The target was Nodulation protein D 2 from Gammaproteobacteria.

Target sequence: MRFKHLDLNLLVALDVLLEEQNITRAAERLHMTQSATSGVLGRLRTYFEDDLLVQVGRKMMLTPLARDLEIPVREVLLKIQTSITAKPVQDIAESKRHFRIMASDYLISVLFAEVIREVNQQAPLMTFELISPGETAREMLMRGEVDLMIAPDHYIVKEHP

Starting binder: RFEIKEFRFEYSESGKRFKQVIVIELNSPKDLVAAFKYLIEMSEELKDDDDPPLFVLVLRRRR

Here is the predicted structure of the unmutated complex.
Amino acid sequence: MRFKHLDLNLLVALDVLLEEQNITRAAERLHMTQSATSGVLGRLRTYFEDDLLVQVGRKMMLTPLARDLEIPVREVLLKIQTSITAKPVQDIAESKRHFRIMASDYLISVLFAEVIREVNQQAPLMTFELISPGETAREMLMRGEVDLMIAPDHYIVKEHP
Amino acid sequence: RFEIKEFRFEYSESGKRFKQVIVIELNSPKDLVAAFKYLIEMSEELKDDDDPPLFVLVLRRRR
């Protein structure tokens, strides 16, 4: 198995093209010309032996293969970012941000007090708000006022809260 | 040090907030500290977006 003619830059472009489904918007996000972006799409089409994006009426639509690629491509890119390019954060030492974390009462009381204490030693000016589940946490979540949620292994994706 | 065992991208049905779900296997307290620091870093880099993603850390035990 080889990655002949598929490099990381092409994979990044693929992710943007699949998300935008629009060559002009993808070109803007990639900081490339439309002509260069179309060229990249052509190379991706050759590699996957698939059109990936096709014109249907007035819209660009994903092919079945491209739709199947959306999640795997994004997962690979995040894995690379987290495993290879992550750097220690020196800037947080001066951050004054108030960081809001929603987690179950068990996780808050047993596991996270010491974790937050250790992080606070590196970022003494940051403050942390630990939010247990409930009506207040639900309201904050709906207003976009929760920065991080920590969930158990059986993370449940349910319609509404 | 920690390893990401799985991650997903989810779109909330009740809103437009994109979720980045990261699953780690909890082997030691230091792995949790490392994962937490990493997620704070990612959230700090995106804090100025109009609609930043909600980061969801899922803790998995594999025995």
């Amino acid at each position: 198995m080889r990655f002949k003619h598929l490099d990381l830059n092409l994979l990044v472009a693929l992710d943007v093209l699949l998300e935008e489904q629009n060559i002009t918007r993808a070109a803007e996000r990639l900081h490339m010309t439309q002509s260069a972006t179309s060229g990249v799409l052509g190379r991706l089409r050759t590699y996957f032996e698939d059109d990936l994006l096709v014109q249907v009426g007035r819209k660009m639509m994903l092919t079945p293969l491209a739709r199947d690629l959306e999640i795997p491509v994004r997962e690979v890119l995040l894995k690379i970012q987290t495993s290879i390019t992550a750097k220690p954060v020196q800037d947080i030492a001066e951050s004054k941000r108030h960081f809001r974390i929603m987690a179950s009462d068990y996780l808050i009381s047993v596991l996270f007090a010491e974790v937050i204490r250790e992080v606070n030693q590196q970022a003494p000016l940051m403050t942390f708000e630990l939010i247990s589940p409930g009506e207040t946490a639900r309201e904050m979540l709906m207003r976009g006022e929760v920065d991080l949620m920590i969930a158990p292994d059986h993370y449940i994706v349910k319609e509404h809260p | 040090r920690f390893e990401i065992k799985e991650f997903r991208f989810e779109y909330s049905e009740s809103g437009k907030r994109f979720k980045q779900v990261i699953v780690i296997e909890l082997n030691s307290p230091k792995d949790l500290v490392a994962a937490f620091k990493y997620l704070i870093e990612m959230s700090e880099e995106l804090k100025d977006d109009d609609d930043p993603p909600l980061f969801v850390l899922v803790l998995r035990r594999r025995r």

Every structure and effect described here was predicted, and none was measured.

The first mutant was F9→V + F36→T + E41→Y, in the binder's first strand and its helix. The starting design had no reliable pose, so the old residues had no assignable contacts. What the substitutions did to predicted binding was strengthen it, and the mutant became the reference. V9 lay against target E75 with a backbone hydrogen bond, and T36 met target V115. Y41 rested on target I92 and V119 and hydrogen-bonded to Q122. Replacing a charge with a ring plausibly suited that largely nonpolar patch, though no substitution was tested alone.

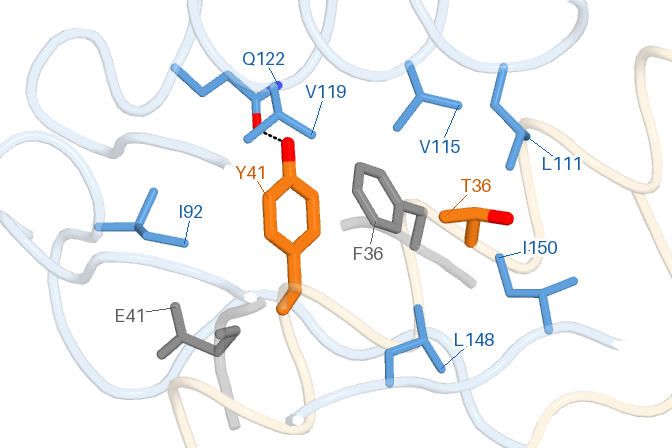
F36→T and E41→Y near target I92, V115, V119 and Q122, with old side chains gray, new ones orange and target residues blue. Here and below, any dashes link polar atoms that lie close in one sampled model; some don't hold up in repeat predictions, and the text doesn't count them.

In F7→L + P53→F + L54→R, strand residue F7 had covered target E75, L78 and K79, and loop residue P53 had grazed target D147. L54, on the third strand, had sat against target L141, V146 and L148. The mutant was predicted to bind more loosely. In a shifted pose, L7 kept only target L78 and F53 found no lasting partner. R54 hydrogen-bonded to the backbone of target L141 but left V146 and L148, probably a poor trade for hydrophobic contact.

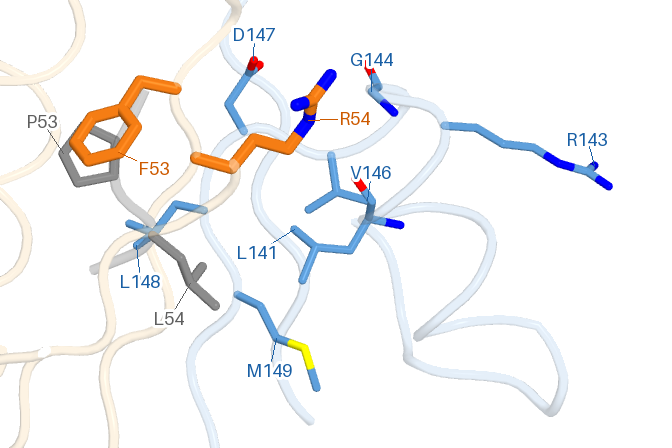
L54→R and P53→F near target L141, V146, D147 and L148.

I4→V + I22→P + L57→F replaced a loop contact with target T82, a second-strand residue with no regular partner, and a leucine that paired backbones with target M149 and A151 while touching I150. With these, affinity was expected to fall sharply. No dependable pose remained. Proline lacks the amide hydrogen that strand pairing uses and may have disrupted the binder's sheet, or phenylalanine may have crowded its junction with the target.

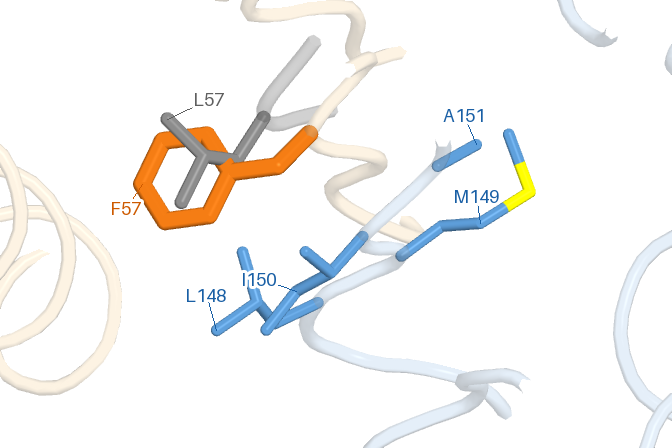
L57→F, laid onto the reference pose, beside target M149, I150 and A151.

L32→F + E44→W + L54→K altered two helix positions and revisited position 54. L32 had touched target L111, while E44 had contacted target I92, hydrogen-bonded to S95 and formed a salt bridge with R97. The computed change in binding was a decrease. The pose moved, and both aromatics gained neighbors, F32 adding target F112, V115 and I150. However, W44 gave up the salt bridge and K54 touched only target G144. The extra bulk apparently did not repay those losses.

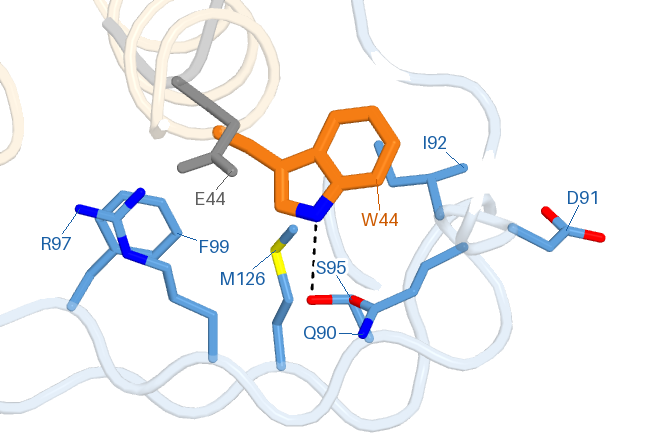
E44→W among target D91, I92, S95, R97 and M126.

R8→D + E44→D + L57→I reversed a first-strand charge that only brushed target E75, shortened the partner of target R97, and changed the leucine beside target I150. Afterwards, the binder was predicted to bind far more loosely. It had no credible pose to inspect. Aspartate may have been repelled by target E75 at position 8 or fallen short at 44, and isoleucine's branching may have fitted poorly at 57.

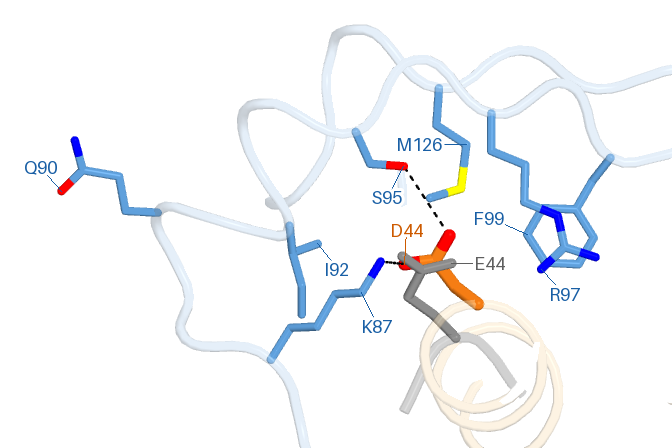
E44→D near target I92, S95 and R97.

V9→L + V33→A + L39→E changed the contact with target E75 and two helix residues: V33, against target E114 and V115, and L39, against target L148. In this binder, the combination greatly reduced modelled binding. The pose could no longer be defined. Placing a carboxylate against a leucine while trimming a nearby nonpolar contact was a plausible cause.

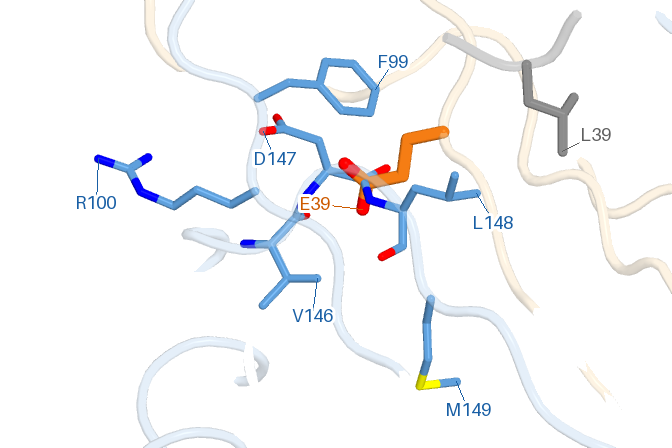
L39→E, laid onto the reference pose, near target F99 and L148.

I4→V + L39→F + Y41→L involved the residues touching target T82, target L148 and the target's I92, V119 and Q122 patch, respectively. What this did to predicted binding was weaken it. The binder shifted, V4 moved to target E75, and F39 held no consistent contact. L41 only skimmed target V119 and Q122 and lost the hydrogen bond, suggesting that hydrophobicity alone was not enough there.

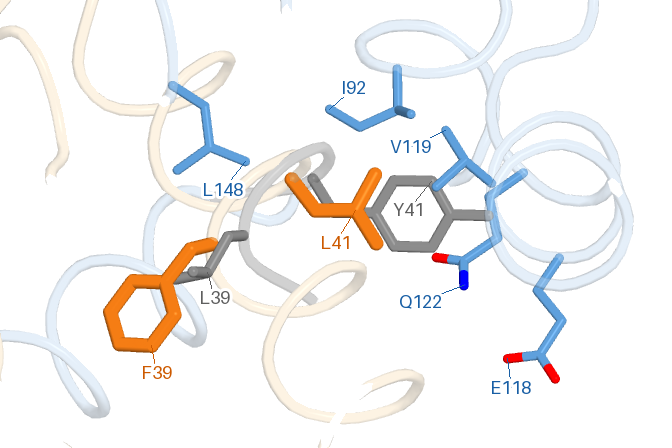
Y41→L and L39→F near target I92, V119, Q122 and L148.

In L32→R + V33→I + D48→N, the two helix residues had covered target L111, E114 and V115, while loop residue D48 had no stable partner. Here the prediction was looser binding. I33 added target L111 and N48 remained free, but R32 made only glancing contact with target Y106, V110 and L111. A charge probably suited this nonpolar surface poorly. The pose also shifted, taking binder L59 off target L107.

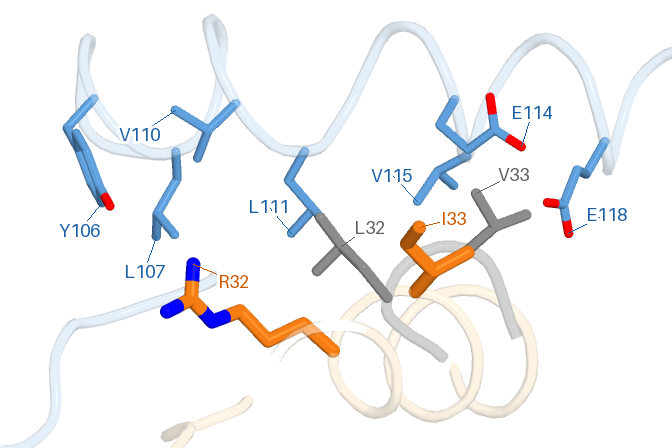
V33→I and L32→R near target Y106, V110, L111, E114 and V115.

F18→Y + L32→I + Y41→H changed a second-strand residue with no regular contact, the leucine on target L111, and the tyrosine bonded to target Q122. With this set, affinity was expected to rise, and the mutant became the reference. Y18 still had no partner and I32 kept target L111. H41 retained the hydrogen bond while leaving target I92 and V119, and a shift brought binder F55 onto target L148. The smaller polar ring may have allowed better seating, but the contacts did not clearly explain the gain.

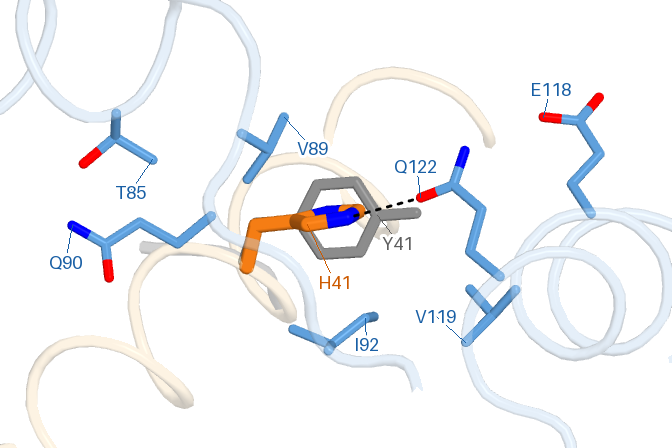
Y41→H near target I92, V119 and Q122.

In E45→Q + V58→F, helix residue E45 had scarcely reached target T85, and third-strand V58 had lain on target D153 and I156. The computed change in binding was essentially nil, so the reference was kept. Q45 met target T82 and A86, and F58 met target A151 and D153, while binder Y38 lost target T82. The gains and losses seemed to cancel.

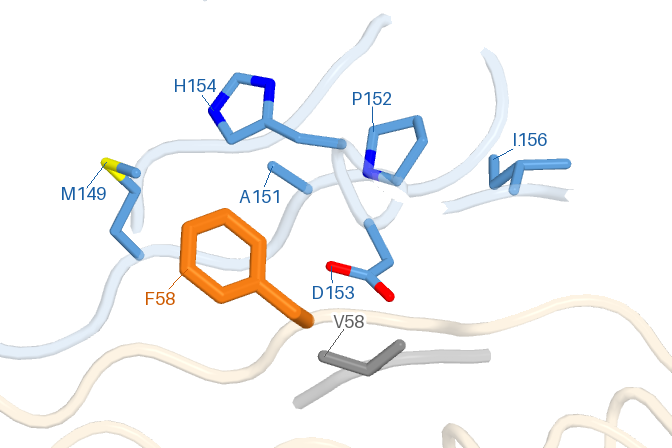
V58→F near target A151, D153 and I156.

I22→F + D49→Q + V58→K replaced two residues without lasting contacts, in the second strand and a loop, and the valine beside target D153. After these substitutions, the binder was predicted to bind more tightly and became the reference. F22 reached target T82, Q49 stayed free, and K58 lay against target D153, a sensible charge match although no salt bridge appeared. The adjusted pose placed binder V9 and Y11 on target E75 and I71, so better seating of the sheet may have contributed.

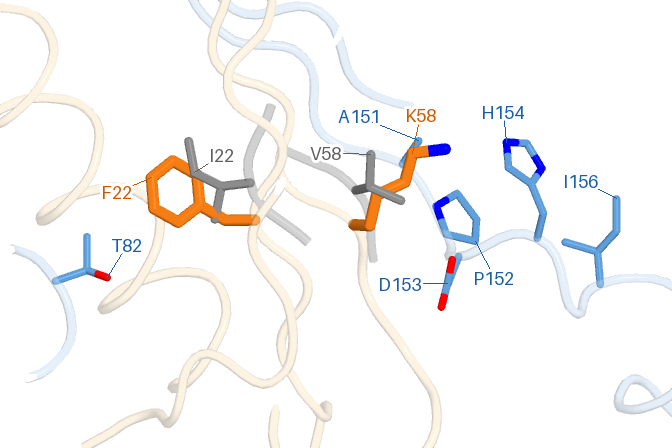
V58→K and I22→F with target T82, D153 and I156.

In R8→V + S43→V, R8 had been at the fringe of target E75, while helix residue S43 had hydrogen-bonded to target R97 and touched F99. The pair reduced modelled binding severely. No trustworthy pose survived. Valine has no hydroxyl and is bulkier than serine, which could explain this, but both mutants lacking R8 lost their pose, so that arginine may also have mattered.

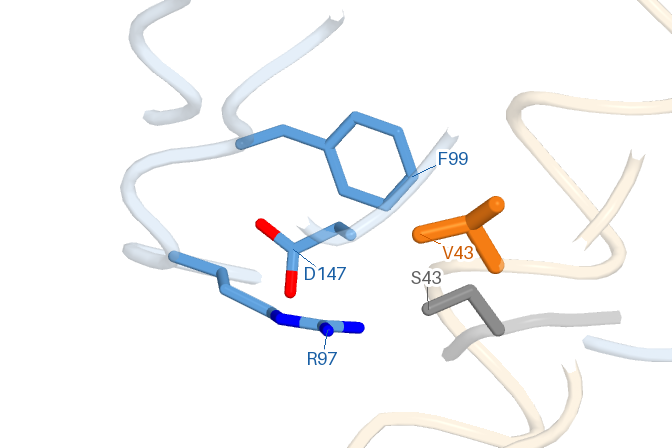
S43→V, laid onto the reference pose, beside target R97 and F99.

E44→D + R60→H altered two salt-bridging residues: E44, paired with target R97, and third-strand R60, paired with target D153. What they did to predicted binding was weaken it greatly. D44 kept a hydrogen bond to target S95 and H60 made one to target D153, but both salt bridges vanished. The pose shifted and binder V9 and Y11 lost their contacts. Aspartate probably lacked the reach, and histidine both the reach and a dependable charge.

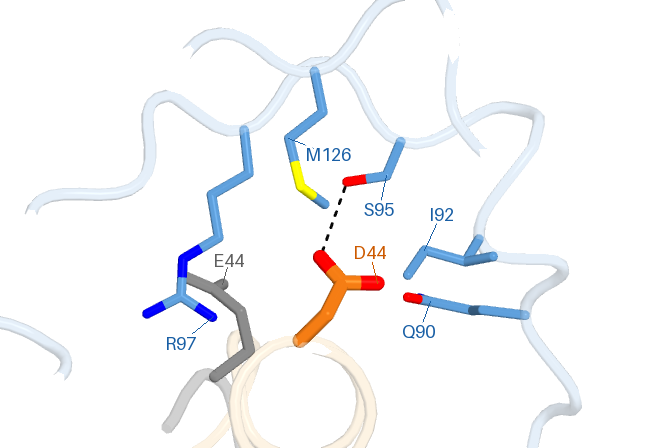
E44→D near target I92, S95, R97 and M126.

In G15→L + K47→R, loop residue G15 had no persistent contact, and helix residue K47 had rested on target R97. This mutant was predicted to bind far more tightly and became the reference. L15 reached target L141 and M142, while R47 stayed on target R97. Binder F7 left target L78, gaining T82, S83 and a backbone hydrogen bond to K79. Covering a hydrophobic patch with leucine seemed the likelier reason, though it was not separated from K47→R.

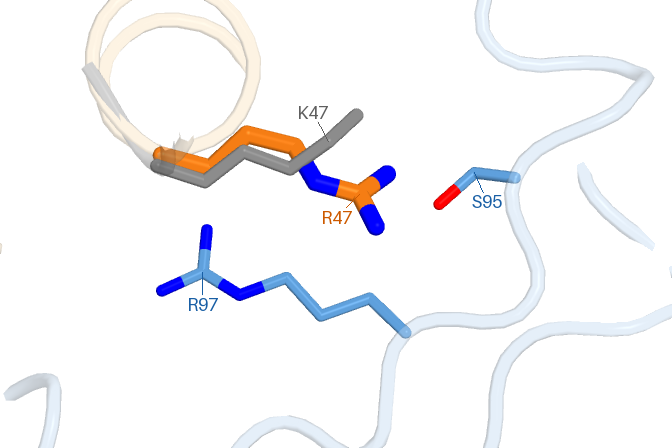
K47→R beside target S95 and R97, with the old binder laid onto the new pose.

Y18→K + L59→Q replaced a tyrosine that by now lay across target I71, R74, E75 and L78, and a third-strand leucine that touched target L107 and I150 and paired backbones with A151 and D153. With both, affinity was expected to drop steeply. K18 only brushed target R29 and H31, and Q59 kept just the pairing with target A151. The pose moved, bringing binder R8 near the like charge of target K158. Losing nonpolar coverage at both sites was the likely cause.

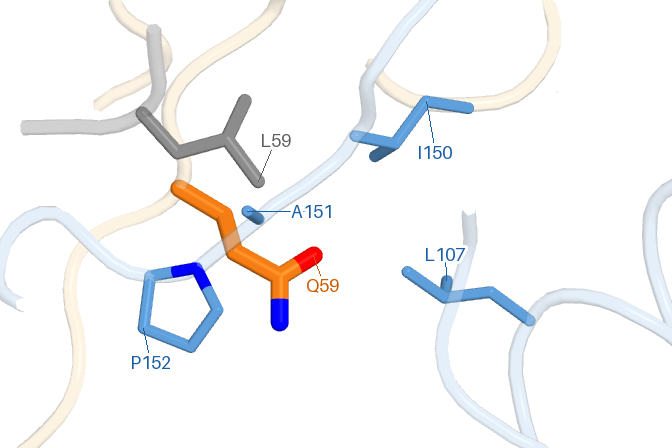
L59→Q near target L107, I150 and A151, with the old binder laid onto the new pose.

In Q20→I + V33→I, second-strand Q20 had hydrogen-bonded to target T82, and V33 had sat on target E114 and V115. The computed change in binding was a large decrease. I20 lost its partner, I33 added target E118, and a shift pulled binder F7 from its backbone bond to target K79 and from T82 and S83. The missing glutamine bond may have loosened the sheet, although V33→I occurred only in weaker mutants and could share the blame.

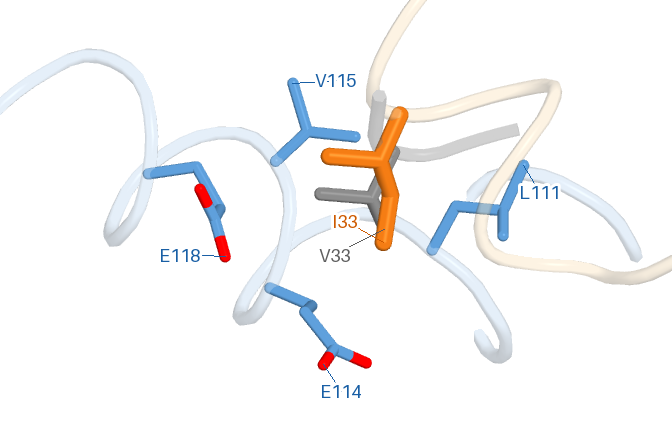
V33→I near target L111, E114, V115 and E118.

The best design was the reference established by G15→L + K47→R, with a confident modelled interface and far stronger predicted binding than the start. It also carried F9→V, F18→Y, I22→F, L32→I, F36→T, E41→H, D49→Q and V58→K.

Final binder: RFEIKEFRVEYSESLKRYKQVFVIELNSPKDIVAATKYLIHMSEELRDQDDPPLFVLKLRRRR

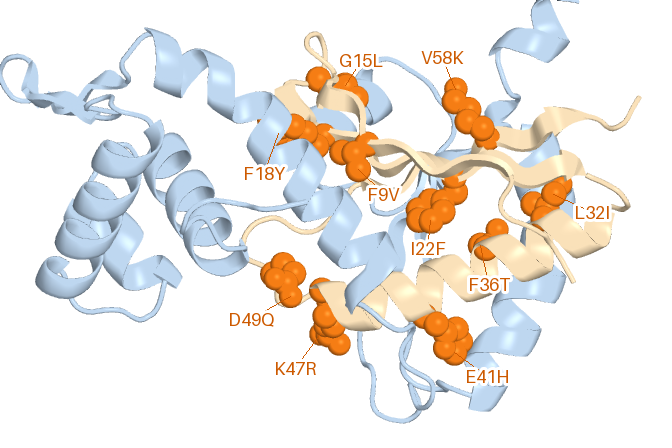
The final complex, with the target pale blue, the binder pale orange and side chains that differ from the start as orange spheres.

The predictions favored a binder whose third strand paired, through F55, L57 and L59, with the target backbone from D147 to D153. They favored leucine at binder positions 54, 57 and 59, facing target L141, V146, I150 and L107, and at 15, facing L141 and M142. On the target helix from I71 to S83, they favored aromatics at binder positions 7, 18 and 22, with V9 alongside and Q20 bonding to target T82.

Along the binder's helix, modest uncharged side chains at 32, 33 and 36 suited target L111 and V115, and a hydrogen-bonding ring at 41 suited target Q122. Small, polar S43 and long, acidic E44 suited target R97, while R60 supplied the salt bridge to target D153.

The predictions disfavored charged or polar replacements at binder positions 32, 39, 54 and 59, shortened salt-bridge partners, proline within a strand, and bulk gained at the cost of a polar bond. Because substitutions always came in groups, each of these preferences remained an inference.